Client: The target is the LigA subunit domain-containing protein of an extradiol ring-cleavage dioxygenase from Alphaproteobacteria: MTDYWLSKLLFDLQSPAKKAAWQADHDAVLRDYPLRPEIRTAVLDCDVAVLAAHVNAYLLRFYLSATGMKDDELMARLHALKPHDLKLGEDA

My starting antibody Fv, numbered sequentially along each chain, is: VH: DVQLQESGPGLVKPSQSLSLTCTVTGYSITSNPVWNWIRQFPGNKLEWMGYIDHNGETYYNPSLKSRISITRDTSKNQFFLQLNSVTTEDTATYYCAIDEGFYYYWGQGTLVTVSA VL: DIVLTQSPTIMSVSPGEKVTLTCSASSSVSSAFFYWYQQKPGSSPKVWIYSTSKLASGVPARFSGSGSGTSYSLTISSMEAEDAASYFCLQVNMLPLTFGGGTKLELK

Computed backbone of the complex, before any changes:
């Protein structure tokens, strides 16, 4: 199920200015995004499995990048969400 | 195995609409990946056209935004491209592709020629 | 839009030579979201290197990738006949997704 305000937040996190604001103060940024309480909690807790149910893979990448996550951890988190549904160059 | 197969008319007249179907087997289009249309012009330049996601939400390349529509039929596991008001500059090979983070799977491509 | 620039359009290389293909970006791209594709005539593009330096399944070890920010490269340590193809860079750092214009690598 798509959540408009969650999707807008994650889309806006593409920009360096919004990323910096997010990294400085999550609560200040969230004042502009009226998220449902359960979604807000998932964002603050970095609950990737919950967030993945509501946004597409590109928006999720933008969010994970904004957390400062290292590339290897980011890749592992994304792979865990899509375990072997596709056979495109992945390990057997 | 996942397979993506493009289909539709190979010849379209200028000012008409181009309509293509991507038929997906081996994977549900309501699963979490992003479902893309990409085209390759004569001379090999590639252009990302847009996506439809697992929830049916779309994002289009701004270069195409007034002319492009991407839709789906989940009961047939298909997604569609419509490009309106075509010109000869829209002659290209059209690919559908899945983006799943770090791996892309592409269809075989279908050539669409726009000619009077 | 992030513009990816690949030059030259065509590069001719003798067997056994080291090849370096370059791609420059108009603004910074996260290395996790930078890709190389290989395409041979009559086939669709195939992911060749993902996340800047990780080889896709089946890609020979003579290939490597490197870069960060706005400057990225693909290297072949020793050119082989089967490596003749077009190579495209792709960024997935920002929407819209953008490809480089490609470099056609030919065997001399």
């Amino acid at each position: 199920m798509t959540d408009y305000w969650l999707s807008k937040l994650l889309f806006d996190l593409q920009s360096p200015a919004k990323k910096a604001a997010w990294q400085a103060d999550h609560d200040a940024v969230l004042r502009d995004y009226p998220l449902r309480p359960e979604i807000r909690t998932a964002v603050l807790d970095c609950d990737v499995a919950v967030l993945a149910a509501h946004v597409n893979a590109y928006l999720l990448r933008f969010y994970l990048s904004a957390t400062g996550m290292k590339d290897d951890e980011l890749m592992a988190r994304l792979h865990a969400l899509k375990p072997h549904d596709l056979k495109l160059g992945e390990d057997a | 195995d996942v397979q993506l197969q493009e289909s539709g008319p190979g010849l379209v007249k200028p000012s008409q609409s181009l309509s293509l179907t991507c038929t997906v087997t081996g994977y549900s289009i309501t699963s979490n990946p992003v479902w893309n249309w990409i085209r390759q012009f004569p001379g090999n330049k590639l252009e990302w056209m847009g996506y439809i996601d697992h929830n049916g939400e779309t994002y289009y390349n701004p270069s195409l935004k007034s002319r492009i529509s991407i839709t789906r039929d989940t009961s047939k596991n298909q997604f569609f491209l419509q490009l309106n008001s075509v010109t000869t500059e829209d002659t290209a090979t059209y690919y559908c592709a899945i983006d799943e983070g770090f791996y892309y799977y592409w269809g075989q491509g279908t050539l669409v020629t726009v000619s009077a | 839009d992030i513009v990816l620039t690949q030059s030259p359009t065509i590069m001719s290389v003798s067997p056994g030579e080291k090849v370096t293909l370059t791609c420059s970006a108009s603004s910074s791209v996260s290395s996790a979201f930078f890709y190389w594709y290989q395409q041979k005539p009559g086939s669709s593009p195939k992911v060749w290197i993902y996340s800047t330096s990780k080889l896709a399944s089946g890609v020979p070890a003579r290939f490597s990738g490197s870069g960060s920010g706005t400057s990225y490269s693909l290297t072949i340590s020793s050119m082989e006949a089967e490596d003749a193809a077009s190579y495209f860079c792709l960024q997935v750092n920002m929407l819209p997704l953008t490809f480089g214009g490609g470099t056609k690598l030919e065997l001399k």

Where does it sit?

Consultant: Over the target's helical residues Phe11, Tyr58, Arg61, Phe62 and Met75, and its loop residues Asn56 and Leu86. Residues I give without a chain label are the target's. All structures and outcomes here are computed predictions, untested by experiment.

Client: What about heavy-chain p.Glu57Asp, p.Glu100Asp and p.Gly101Trp?

Consultant: This candidate ranks higher and becomes the parent. In CDR-H3, heavy-chain Trp101 keeps glycine's backbone hydrogen bond to Arg61 and adds packing against Ala52, Ala57, Leu60 and Pro83. Heavy-chain Asp100 still meets Leu86, while heavy-chain Asp57 eases off Thr2. Covering nonpolar surface probably helps, though no replacement is isolated.

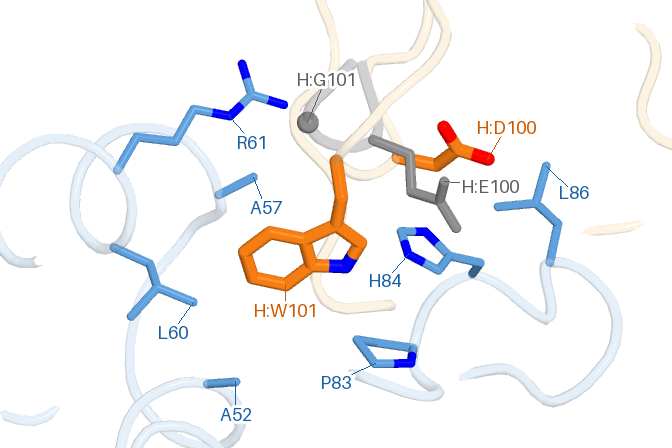
Heavy-chain p.Gly101Trp and p.Glu100Asp near Ala57, Leu60 and Leu86, with old side chains gray, new ones orange and target residues blue. The close-ups each come from a single predicted structure, whose polar contacts are dashed; some don't hold up in repeat predictions, and the text doesn't count them.

Client: And heavy-chain p.Tyr27Phe with p.Asn36Ser?

Consultant: It ranks lower, with no reliable placement. In the parent's CDR-H1, heavy-chain Tyr27 hydrogen-bonds to the Asp85 backbone and heavy-chain Asn36 to Tyr58. Losing a hydroxyl and shortening a polar side chain could break both links.

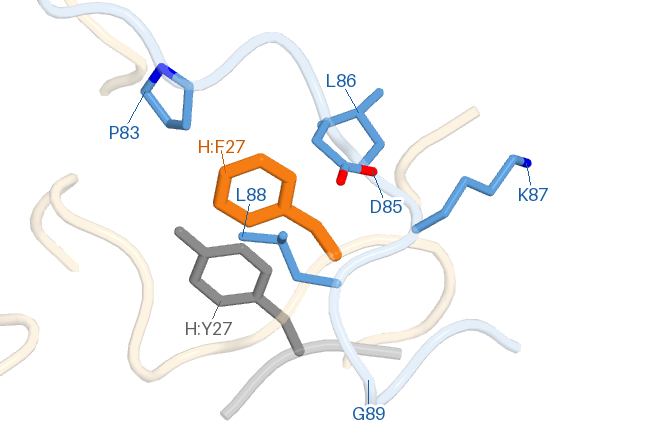
Heavy-chain p.Tyr27Phe beside Asp85, Leu86 and Lys87.

Client: Heavy-chain p.Asp99Glu with light-chain p.Leu95Ala?

Consultant: Predicted affinity is lower, and the pose moves. Heavy-chain Glu99 preserves aspartate's hydrogen bond to Tyr58 and salt bridge with Arg61. In CDR-L3, light-chain Ala95 keeps Phe62 but loses Phe11 and the backbone bond to Gln14, making it the likelier cause.

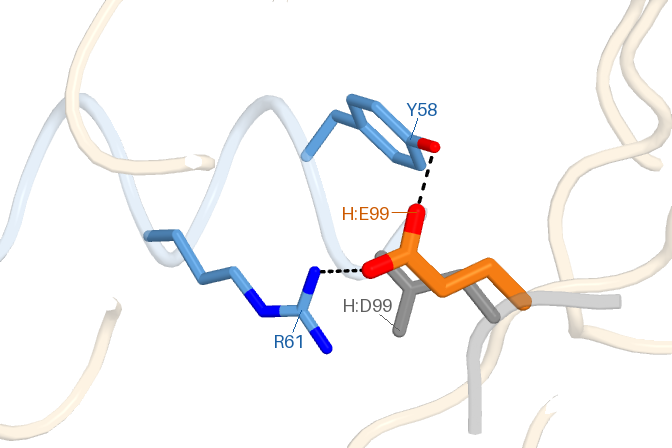
Heavy-chain p.Asp99Glu with Tyr58 and Arg61.

Client: Heavy-chain p.Ser28Asp and p.Asp99Trp?

Consultant: The model finds this much less likely to bind and cannot place it confidently. Heavy-chain Ser28 has no stable contact to lose, so I suspect the bulky tryptophan, which removes the charge paired with Arg61.

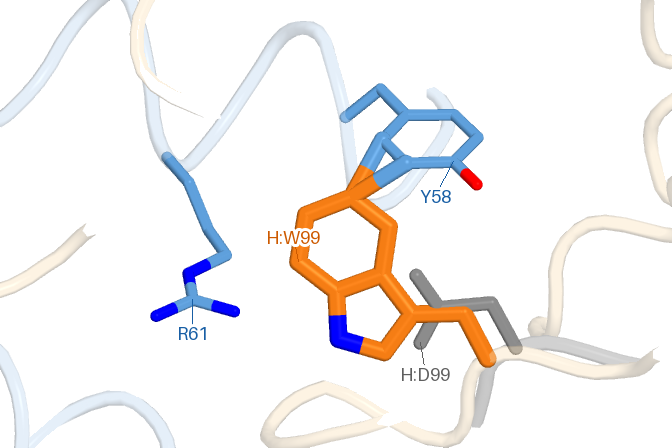
Heavy-chain p.Asp99Trp next to Tyr58 and Arg61.

Client: How do heavy-chain p.Asn36Leu and p.Tyr59Pro fare?

Consultant: They are predicted to bind worse, in a shifted pose. Heavy-chain Leu36 touches Tyr58 but cannot hydrogen-bond to it, and in CDR-H2, heavy-chain Pro59 gives up tyrosine's packing on Phe11. Either loss could matter.

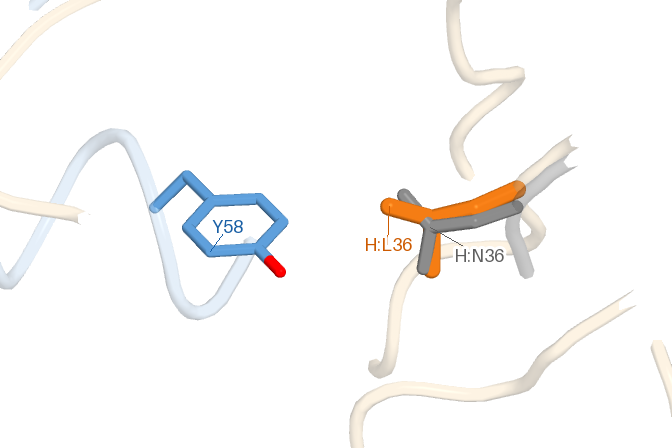
Heavy-chain p.Asn36Leu beside Tyr58.

Client: Heavy-chain p.Val34Ile with p.Trp101Gly?

Consultant: That ranks far lower, and its pose is uncertain. Glycine removes the ring covering Ala52, Ala57 and Leu60. Isoleucine may also crowd the spot where heavy-chain Val34 meets Asn56, Ala57 and Tyr58.

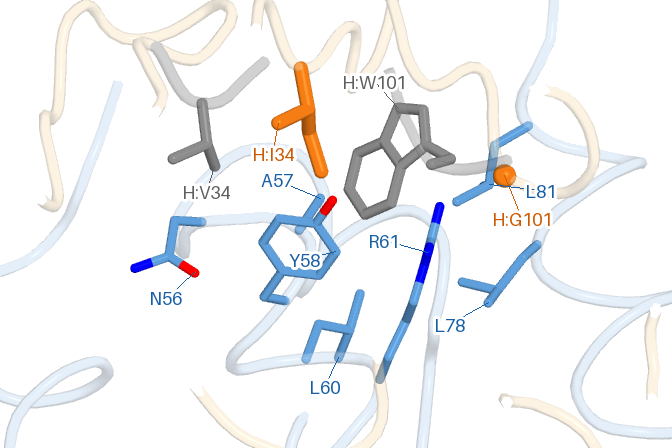
Heavy-chain p.Trp101Gly and p.Val34Ile around Asn56, Tyr58 and Leu60.

Client: Heavy-chain p.Gly26Asn, p.Asp53Glu and p.Asp99Arg?

Consultant: Predicted affinity is much lower, without a dependable pose. Arginine puts a positive charge where the parent pairs with Arg61, plausibly repelling it. Lengthening heavy-chain Asp53 could also disturb its hydrogen bond to Asn56, while heavy-chain Gly26 only grazes Lys87.

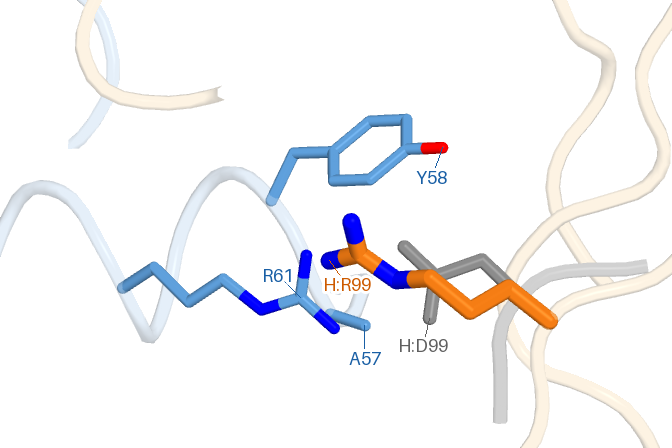
Heavy-chain p.Asp99Arg, laid onto the parent's pose, near Tyr58 and Arg61.

Client: Heavy-chain p.Tyr51Ile with light-chain p.Ser30Ala and p.Ser31Phe?

Consultant: The candidate ranks lower and sits differently. Heavy-chain Ile51 retains packing on Tyr58 but loses the hydrogen bond to Asn56. Both CDR-L1 serines surrender their bonds to Asp71, leaving light-chain Phe31 against a carboxylate, probably a poor exchange.

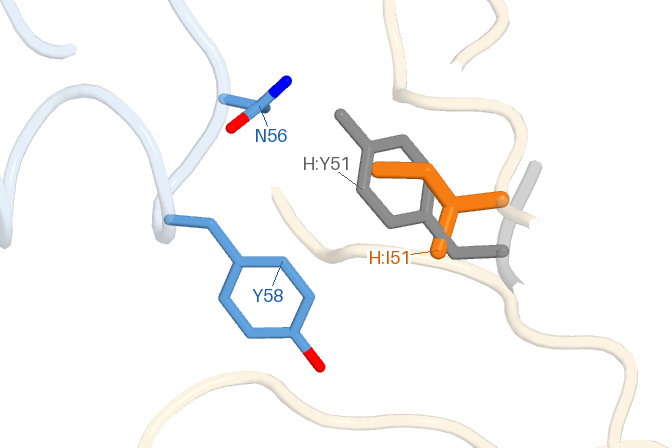
Heavy-chain p.Tyr51Ile with Asn56 and Tyr58.

Client: Heavy-chain p.Phe102Ser and p.Tyr105Phe, plus light-chain p.Leu97Ala?

Consultant: Binding is predicted to be far worse, and no placement is convincing. In the parent, heavy-chain Phe102 rests on Leu78 and His79, heavy-chain Tyr105 on Leu86, and light-chain Leu97 on Tyr58. Serine and alanine probably leave hydrophobic surface uncovered.

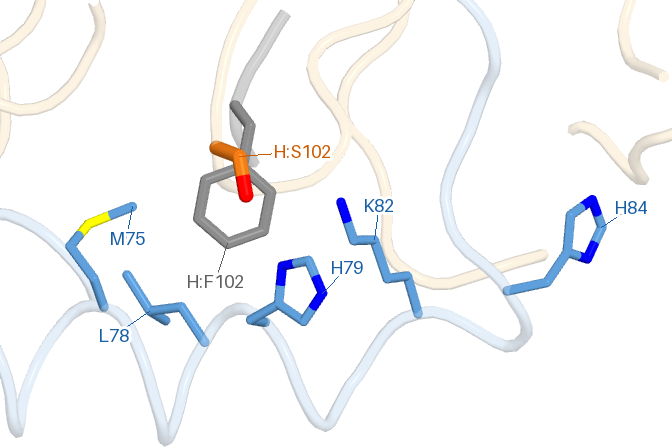
Heavy-chain p.Phe102Ser near Leu78 and His79.

Client: Heavy-chain p.Asp99Trp together with p.Trp101Thr?

Consultant: It ranks much lower, with an unresolved pose. The acid facing Arg61 goes, and threonine is presumably too small to span Ala52, Leu60 and Pro83 as tryptophan does.

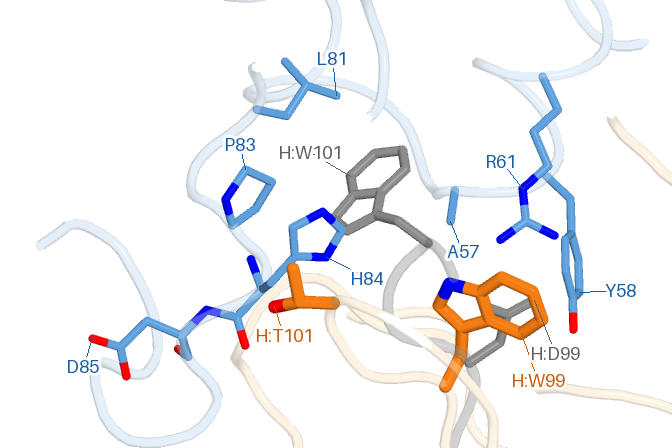
Heavy-chain p.Trp101Thr and p.Asp99Trp, laid onto the parent's pose, near Ala57, Arg61 and Pro83.

Client: Heavy-chain p.Asp99Glu with light-chain p.Leu97Tyr?

Consultant: By the model, this is far less likely to bind, and its position is unclear. The same glutamate keeps its contacts in the earlier candidate, so I suspect tyrosine is too large where light-chain Leu97 meets Tyr58.

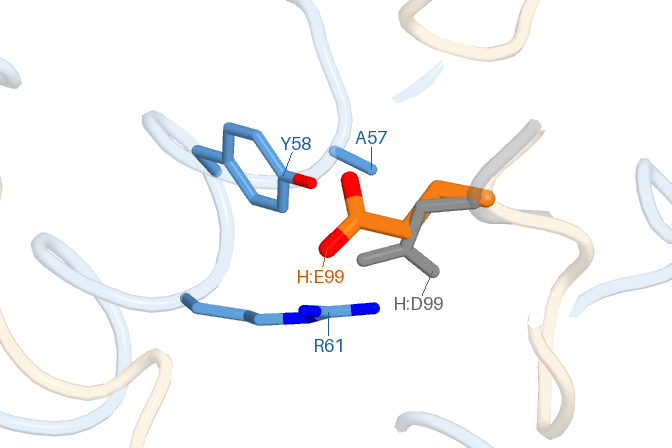
Heavy-chain p.Asp99Glu, laid onto the parent's pose, beside Tyr58 and Arg61.

Client: Light-chain p.Ala32Asn and p.Leu95Gly?

Consultant: Predicted affinity is lower. Light-chain Asn32 trades packing on Met75 for a hydrogen bond to Asp71, while light-chain Gly95 lets go of Phe11, Phe62 and Gln14. The new bond apparently cannot compensate.

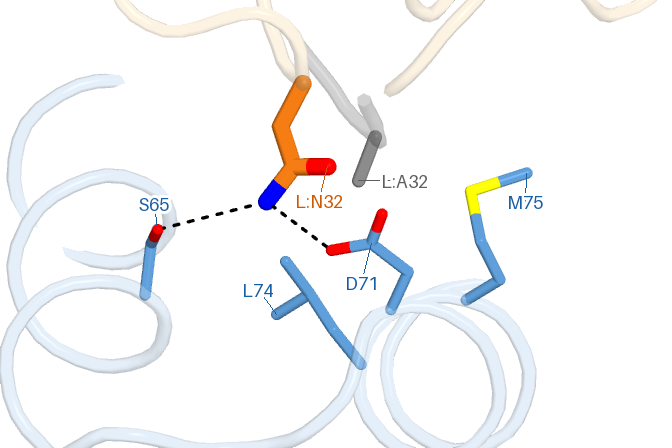
Light-chain p.Ala32Asn near Asp71 and Met75.

Client: Heavy-chain p.Phe102Leu with light-chain p.Asn93Thr?

Consultant: This ranks far higher and is the new parent. Heavy-chain Leu102 keeps Leu78 and His79, adding Lys82 and a backbone hydrogen bond to Arg61. Light-chain position 93 only brushes the target before and after. Leucine may fit more comfortably, though the contacts hardly explain so large a gain.

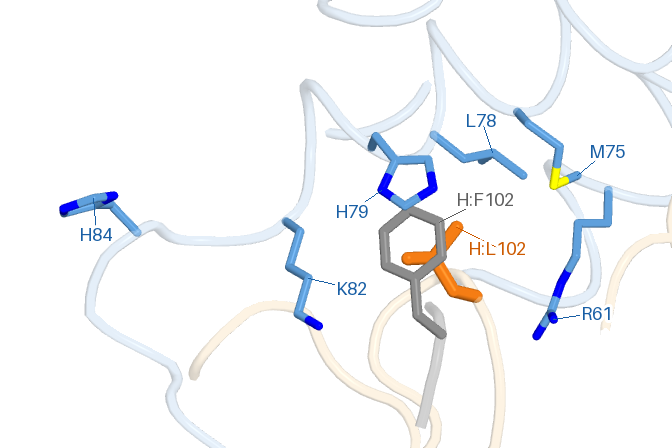
Heavy-chain p.Phe102Leu among Arg61, Leu78, His79 and Lys82.

Client: Light-chain p.Tyr50Asp, p.Ser57Asn and p.Leu95Thr?

Consultant: They are predicted to bind much worse, and the pose changes. Light-chain Tyr50, in the framework, packs against Met75 and hydrogen-bonds to His79; aspartate does neither. Light-chain Asn57 loses serine's contact with Glu90, and light-chain Thr95 holds Gln14 and Phe62 but not Phe11. The losses may add up.

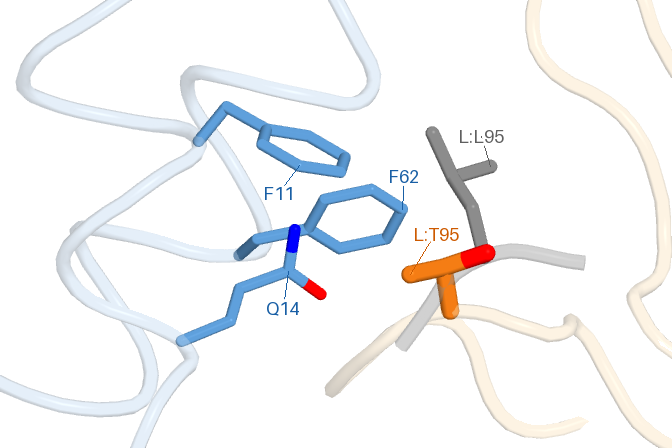
Light-chain p.Leu95Thr with Phe11, Gln14 and Phe62.

Client: Heavy-chain p.Pro33Leu with light-chain p.Leu95Phe?

Consultant: Predicted affinity is higher, so both join the parent. Heavy-chain Leu33 packs against Leu86, which proline only skims. Light-chain Phe95 keeps Phe11, Phe62 and the backbone bond to Gln14, and also reaches Tyr58. A ring seems to suit this aromatic cluster, though either replacement could be responsible.

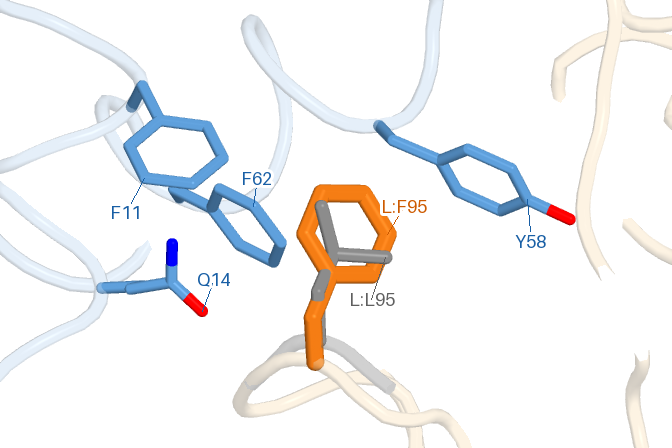
Light-chain p.Leu95Phe among Phe11, Gln14, Tyr58 and Phe62.

Client: Light-chain p.Phe33Tyr and p.Thr93Ser?

Consultant: That candidate ranks far lower. Light-chain Tyr33 still packs on Arg61 and Leu78 and gains a hydrogen bond to the Arg61 backbone, but loses Leu64 and Ser65. Light-chain position 93 stays peripheral. Accommodating the hydroxyl may cost more packing than its bond repays.

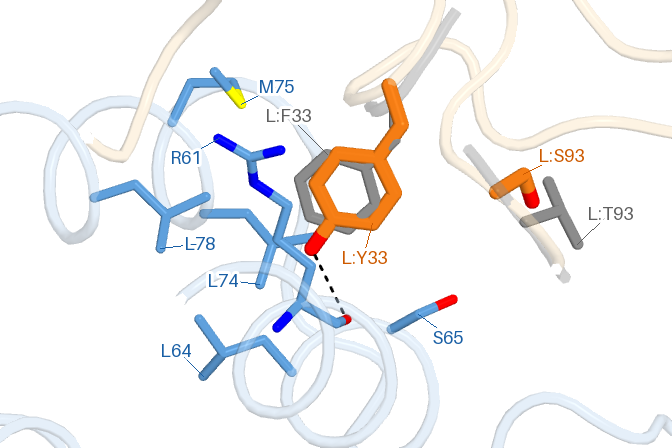
Light-chain p.Phe33Tyr and p.Thr93Ser, with Arg61, Leu64, Ser65 and Leu78.

Client: Heavy-chain p.Tyr51Phe with light-chain p.Ser30Asp?

Consultant: The model makes it less likely to bind. Heavy-chain Phe51 still packs on Asn56 and Tyr58 but, like isoleucine, lacks the hydrogen bond to Asn56. Light-chain Asp30 bonds to Ser65, which serine only grazes, yet brings negative charge near Asp71. Both could hurt.

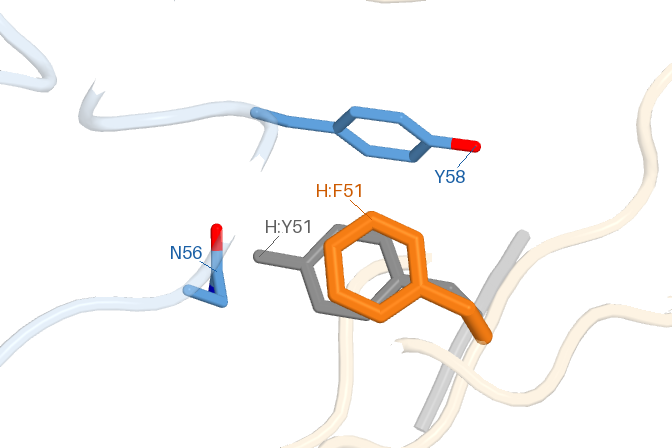
Heavy-chain p.Tyr51Phe beside Asn56 and Tyr58.

Client: Heavy-chain p.Trp101Phe with light-chain p.Phe33Asn?

Consultant: It is predicted to bind far worse, in a different pose. Heavy-chain Phe101 leaves the Ala57 and Leu60 patch for Tyr4, Ser7, Lys8 and Phe11. Light-chain Asn33 abandons Arg61, Leu64, Ser65 and Leu78 for Val55 and Asn56. Shrinking both aromatic residues probably unseats the antibody.

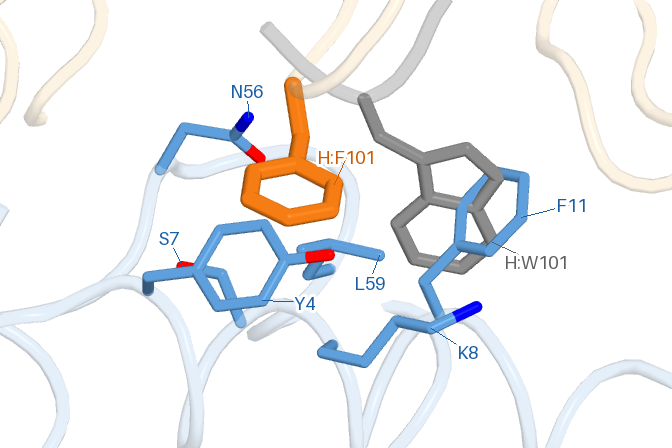
Heavy-chain p.Trp101Phe, with the parent laid onto the new pose, near Tyr4, Lys8 and Phe11.

Client: Which design is best overall?

Consultant: The current parent, which ranks far higher than the start and has a confidently predicted interface. It carries heavy-chain p.Pro33Leu, p.Glu57Asp, p.Glu100Asp, p.Gly101Trp and p.Phe102Leu, plus light-chain p.Asn93Thr and p.Leu95Phe: VH: DVQLQESGPGLVKPSQSLSLTCTVTGYSITSNLVWNWIRQFPGNKLEWMGYIDHNGDTYYNPSLKSRISITRDTSKNQFFLQLNSVTTEDTATYYCAIDDWLYYYWGQGTLVTVSA VL: DIVLTQSPTIMSVSPGEKVTLTCSASSSVSSAFFYWYQQKPGSSPKVWIYSTSKLASGVPARFSGSGSGTSYSLTISSMEAEDAASYFCLQVTMFPLTFGGGTKLELK

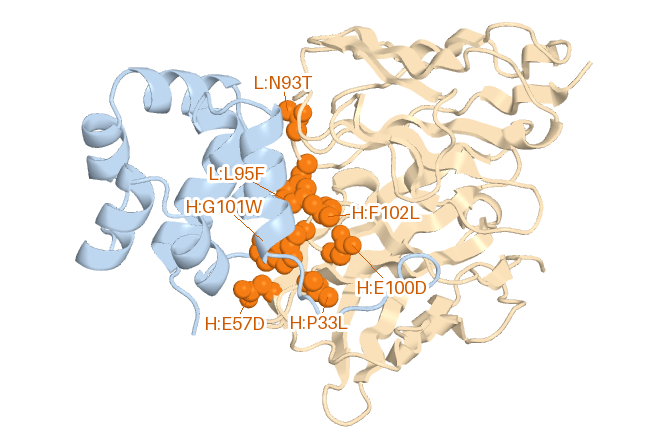
The final complex, with the target pale blue, the binder pale orange and side chains that differ from the start as orange spheres.

Client: What does this target want from a binder?

Consultant: The predictions favor well-fitted hydrophobic side chains: heavy-chain Trp101 over Ala57 and Leu60, heavy-chain Leu102 on Leu78, heavy-chain Leu33 on Leu86, light-chain Phe33 against Leu64, light-chain Phe95 between Phe11 and Phe62, and light-chain Leu97 on Tyr58. They also favor polar partners: heavy-chain Asp99 for Arg61, heavy-chain Asn36 for Tyr58, heavy-chain Tyr27 for Asp85, heavy-chain Tyr51 for Asn56, and light-chain Ser31 for Asp71.

Since every candidate combines replacements, these preferences are inferences. They argue against bulk or positive charge at heavy-chain 99, shrinking heavy-chain 101 or light-chain 95, tyrosine at light-chain 33 or 97, and an added acid beside Asp71.